# Designing a minibinder against a Burkholderia Knr4/Smi1-like protein

The target is a Knr4/Smi1-like domain-containing protein from Burkholderia.

Target sequence: MSVSDTSIAGATVPAVRESWQRIENQISADPARLPGGLNGPAPEHAIAALHAALGATLPDDLLESLRLHDGQADPDAVFADSDALLGAHEILAQWSIWNKLVSGGDFDDMTSDPAAGIRDDWYNLKWIPFTHDGSGNHLCVDLDPAEGGTVGQVIRVWHDDEQRERVASSFAKWLARVAAEHDDPAGA

Starting binder: MTLREELREFFESQYDRFPPKRRRRIARLIREYLETGDEEAFEMLLALFPDGKRLRAIERRYR

All structures here are computed rather than measured, so every effect on binding is a prediction.

## The binder's central loop and the surrounding helices

Round 1 pairs L48→N in helix 3 with G52→K in helix 4. L48 rests against the target's L101, D106 and F107, while G52 grazes its S135 and H159. The variant ranks worse than the starting design, which remains the baseline, and has no reliably predicted placement. Polar asparagine may suit the largely greasy patch poorly, or lysine may crowd the site.

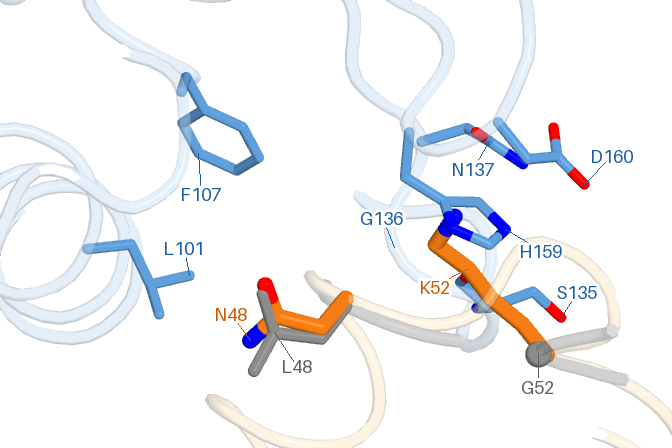
L48→N and G52→K overlaid on the earlier pose, with old side chains gray, new ones orange and target residues, including L101, F107, S135 and H159, blue. Throughout, dashed lines are the polar contacts of just the one model drawn; the discussion ignores those that don't recur across predictions.

Round 2 tries F49→Y and R56→Q. F49, in the loop after helix 3, makes a backbone hydrogen bond to target H159, and R56 in helix 4 bonds to the backbone of target G134. This pair ranks worse, and its contacts are uncertain. Glutamine may be too short to reach G134, though the tyrosine could also be responsible.

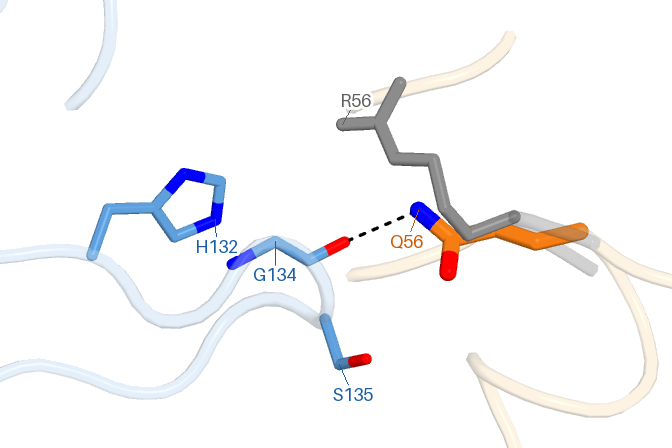
R56→Q beside target H132, G134 and S135.

Round 3 combines E43→T with D51→R. From helix 3, E43 hydrogen-bonds to target Q94 and leans on I97; the loop's D51 only brushes target H159. The result ranks worse, with no dependable pose. Threonine's shorter reach and the loop's reversed charge are both plausible causes.

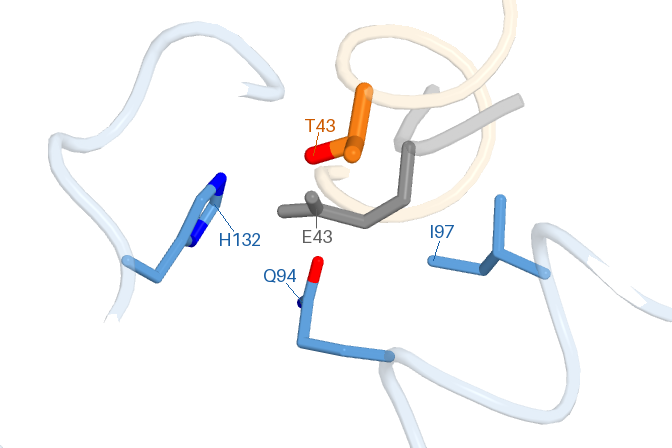
E43→T near target Q94, I97 and H132.

Round 4 makes one mutation, K21→L, at a helix 2 position that scarcely meets target G105. It ranks worse and cannot be placed with confidence. So faint an original contact does not explain the drop.

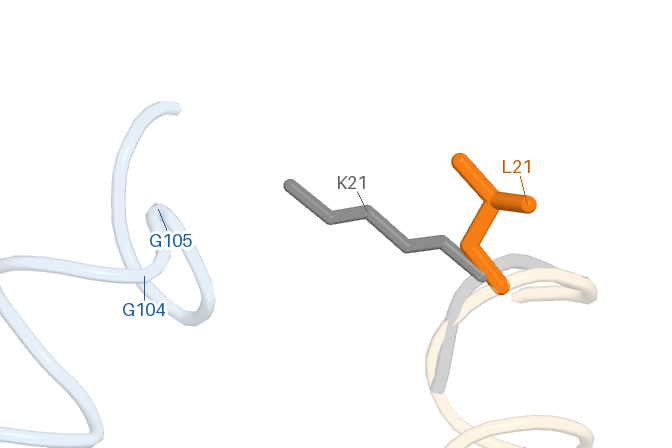
K21→L overlaid on the earlier pose, near target G104 and G105.

In round 5, F49→G removes the ring from the loop residue that has a backbone bond to target H159. The design ranks far better and becomes the baseline. G49 keeps that bond, and new backbone hydrogen bonds join binder D51 to target D160 and binder G52 to target H159. Glycine takes little room and allows backbone angles that other residues resist, so it probably lets the loop settle against the target.

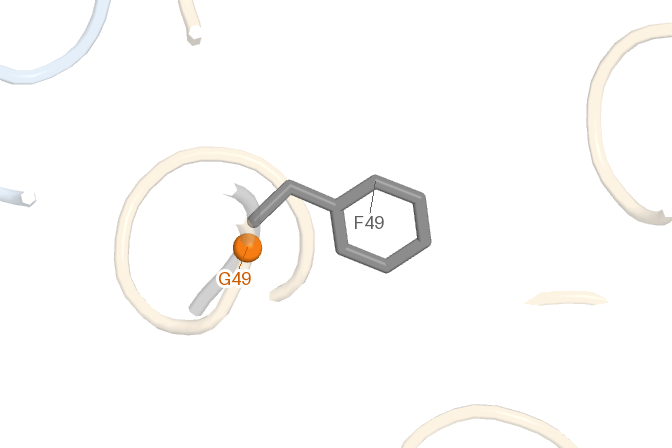
F49→G, with no target residue near enough to be drawn.

## The contacts around target I97, K100 and D106

Round 6 introduces E40→Q, M44→W and D51→L. In helix 3, E40 lies against target K100 in a salt bridge and M44 touches target L101, while D51 has its backbone bond to target D160. Together they rank far worse, leaving the binding mode unclear. Glutamine gives up the charge a salt bridge needs and tryptophan may be too bulky, but no single mutation can be blamed.

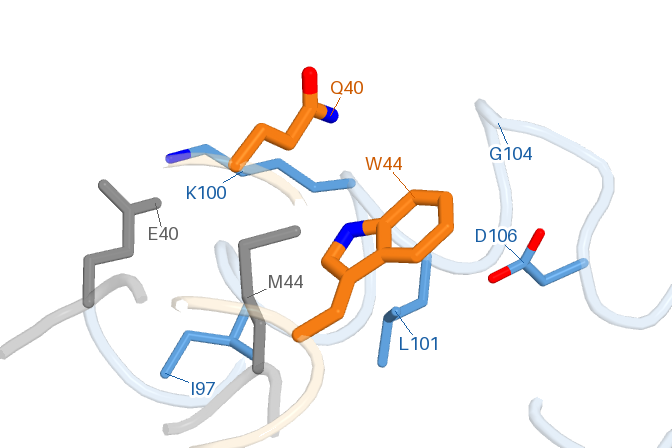
M44→W and E40→Q with target I97, K100, L101 and D106.

Round 7 couples M44→L, at the contact with target L101, to E59→F, at a helix 4 position with no lasting target contact. The pair ranks far worse, and no trustworthy pose emerges. Leucine changes the shape of a packing residue, while phenylalanine may leave a hydrophobic ring exposed. This round cannot separate the two.

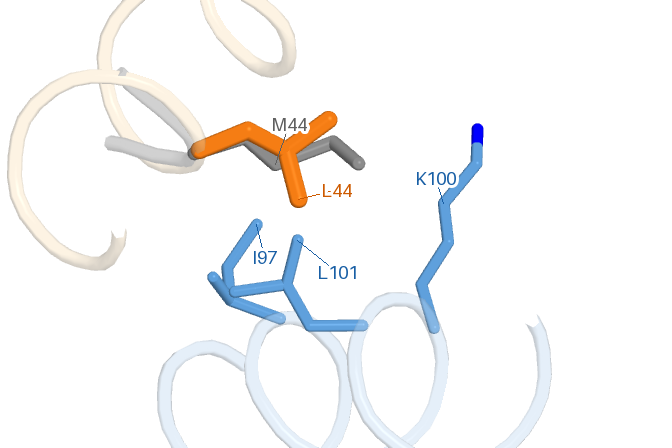
M44→L facing target I97, K100 and L101.

Round 8 tests E43→R alone, replacing the glutamate that bonds to target Q94 and lies along I97. The ranking is far worse, and the new contacts are unresolved. A longer, positive side chain may fit poorly beside Q94, or be repelled by target K100 farther along that helix. Round 3 is also consistent with a preference for glutamate here.

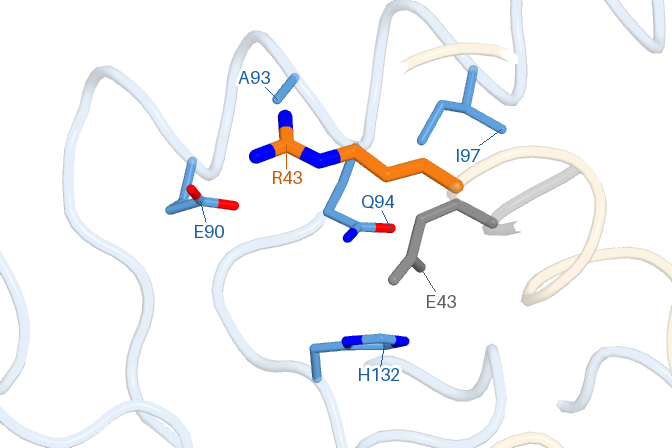
E43→R among target E90, A93, Q94, I97 and H132.

Round 9 changes helix 2 with R22→G and R25→I. R22 hydrogen-bonds to the backbone of target D106, and R25 presses against that aspartate in a salt bridge. The variant ranks far worse, without a convincing placement. Neither new side chain can supply those polar interactions, and glycine may also loosen the helix.

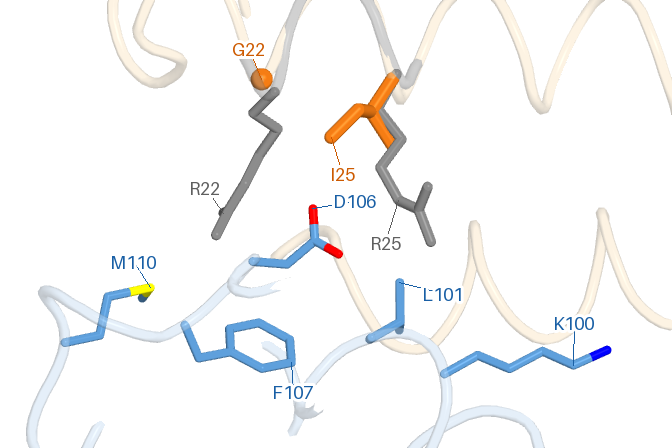
R22→G and R25→I overlaid on the earlier pose, near target L101, D106, F107 and M110.

## Helix 4's arginines and the middle of helix 3

Round 10 makes R56→Y, where arginine lies against target G134 and bonds to its backbone. Tyrosine ranks far worse and yields no reliable pose. A stiff ring probably cannot deliver a hydrogen bond donor where the long, flexible arginine does, and glutamine in round 2 may have missed the same spot.

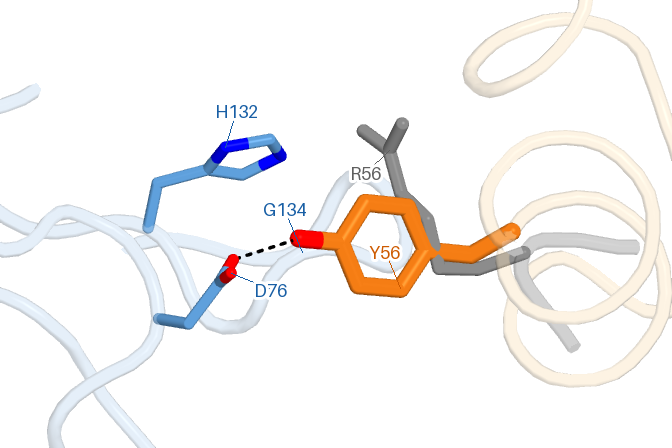
R56→Y near target D76, H132 and G134.

Round 11 brings together Y15→K, R25→K and M44→L. Y15 in helix 1 has no persistent target contact, R25 pairs with target D106, and M44 touches target L101. This combination ranks better, and all three mutations enter the baseline. K15 stays off the interface, K25 preserves the packing and salt bridge, and L44 now meets target I97 and K100 as well as L101.

Branched leucine may fill this surface more fully, although the gain belongs to the whole set. Since M44→L also appears in round 7, suspicion for that loss shifts toward E59→F.

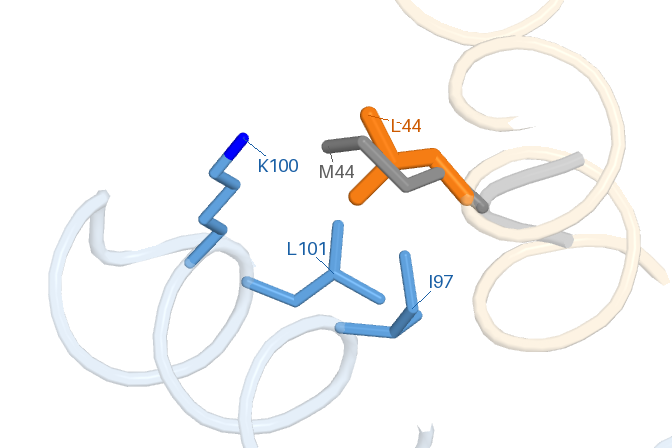
M44→L against target I97, K100 and L101.

Round 12 tries R60→K in helix 4, where arginine forms a salt bridge with target D76. It ranks about the same, so the baseline keeps R60. Lysine only skims D76, and elsewhere binder K25 loses its packing against target D106. The R60 bridge therefore seems to contribute little in this setting.

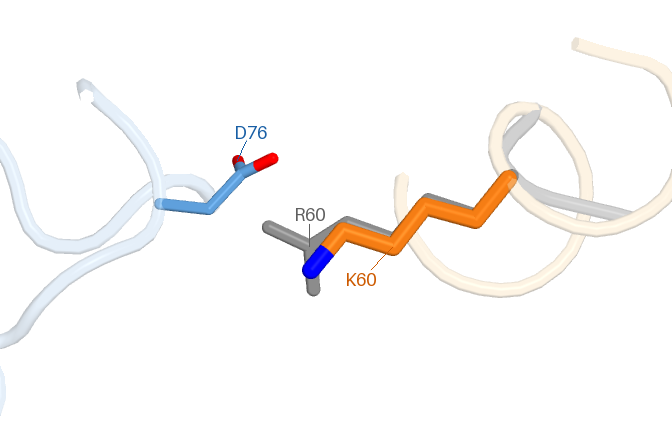
R60→K beside target D76.

## The surfaces facing target H159 and L101

Round 13 combines G49→K, P50→N and R63→H. G49 has its backbone bond to target H159, P50 lightly touches target H159 and D160, and R63 at the binder's tail forms a salt bridge with target D76. The design ranks far worse, with its placement in doubt. Losing glycine plausibly undoes the loop fit from round 5, but removing proline's constraint or the tail arginine's charge could matter too.

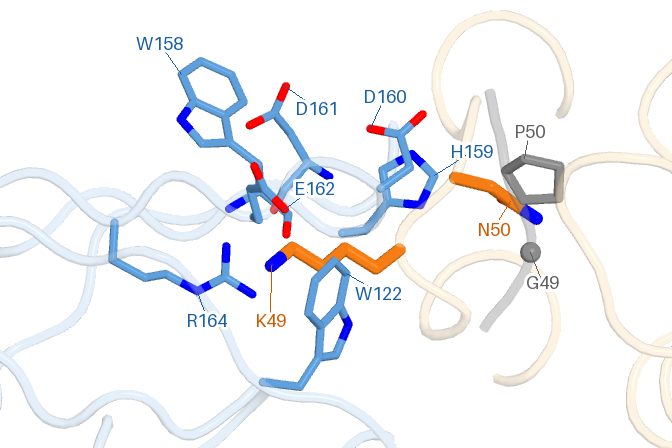
G49→K and P50→N overlaid on the earlier pose, near target residues including W158, H159 and D160.

Round 14 pairs R24→E with L48→F. R24 in helix 2 makes no regular contact with the target, whereas L48 sits on target L101, D106 and F107. The pair ranks better and is carried forward. F48 keeps the same partners, while binder R22 trades its bond to the target's D106 backbone for packing against M110. The larger ring may cover the hydrophobic patch more fully, though the charge reversal could also contribute.

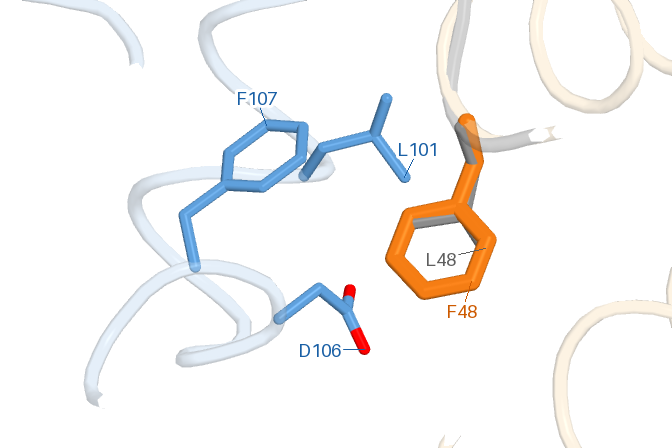
L48→F against target L101, D106 and F107.

Round 15 applies L44→M, P50→L and R54→K. L44 nestles among target I97, K100 and L101, P50 grazes target H159 and D160, and R54 in helix 4 has no stable target partner. These mutations rank far worse, and no clear pose results. Earlier baselines accommodate M44, so the loss of proline's grip on loop shape is a reasonable, unproven suspect.

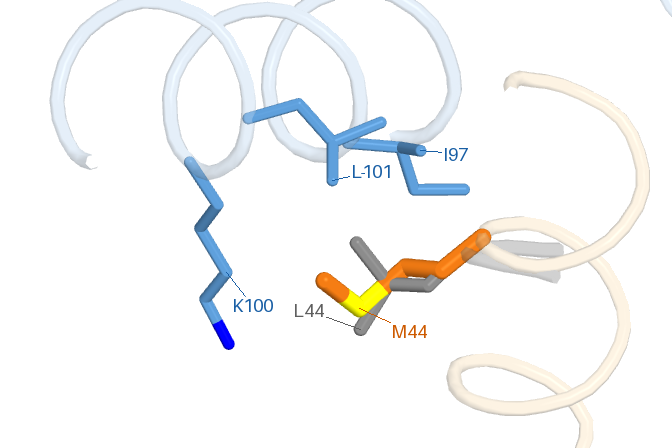
L44→M with target I97, K100 and L101.

Round 16 tests L46→H. This helix 3 leucine lies over target S135 and G136 and makes a backbone hydrogen bond to target H159. With histidine the design ranks far worse, and its contacts cannot be assigned. Histidine has the same backbone atoms, so the likelier problem is a flat, polar ring fitting poorly where leucine packs.

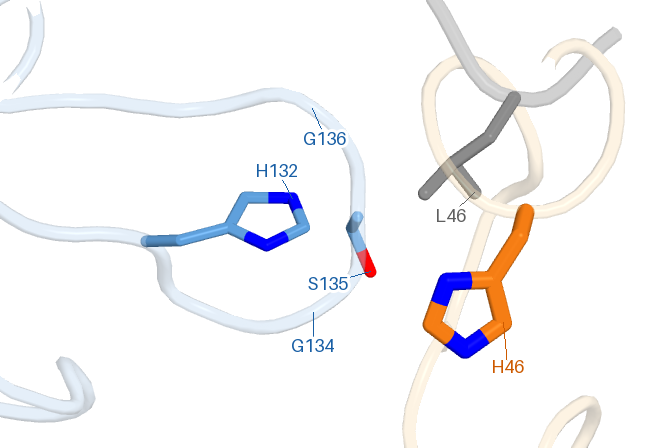
L46→H beside target H132, G134, S135 and G136.

Round 17 makes K25→Y, L46→M and K53→E. K25 forms the salt bridge with target D106, L46 covers target S135 and G136, and K53 in helix 4 just reaches S135. The variant ranks far worse and lacks a credible pose. Tyrosine cannot keep the salt bridge, and methionine may not match leaucine-like packing, but the three effects remain entangled.

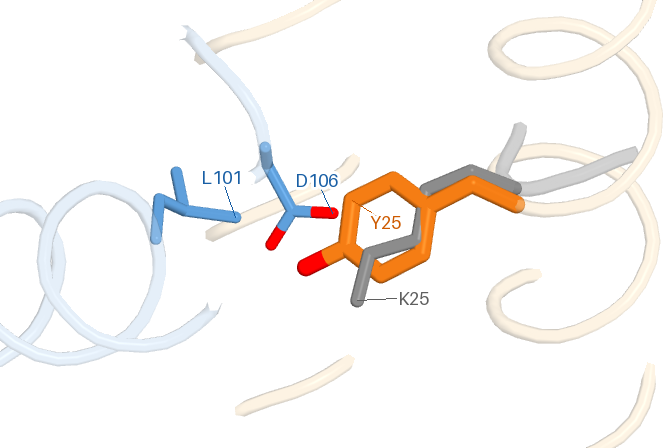
K25→Y overlaid on the earlier pose, beside target L101 and D106.

## The interface as a whole

The best design comes from round 14 and carries Y15→K, R24→E, R25→K, M44→L, L48→F and F49→G. It ranks far better than the start, and its interface is predicted with confidence.

Final binder: MTLREELREFFESQKDRFPPKRREKIARLIREYLETGDEEAFELLLAFGPDGKRLRAIERRYR

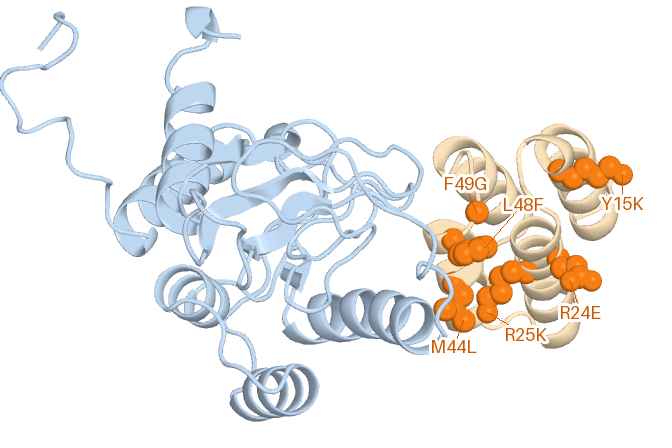
The final complex, with the target pale blue, the binder pale orange and side chains that differ from the start as orange spheres.

The predictions most clearly favor glycine at binder position 49, the only gain traced to a single mutation. With it, G49, D51 and G52 form backbone bonds along target H159 and D160. On helix 3 they favor a hydrophobic face: L44 against target I97, K100 and L101, L46 over target S135 and G136, and F48 against target L101 and F107. L44 and F48 each arrive with other mutations, so their own shares are uncertain. The small A47, which rests on target W98, is never varied.

Around that core, the favored design has acidic E40 and E43 facing target K100 and Q94, a positive residue at 25 for target D106, R22 against target M110, and arginine at 56 for the backbone of target G134. R60 and R63 pair with target D76, although lysine serves about as well at 60.

The predictions argue directly against phenylalanine at binder position 49, arginine at 43, histidine at 46, tyrosine at 56 and, for unclear reasons, leucine at 21. The combined mutations suggest, less firmly, keeping P50, preserving the charge pairs with target K100 and D106, and avoiding a polar residue at 48.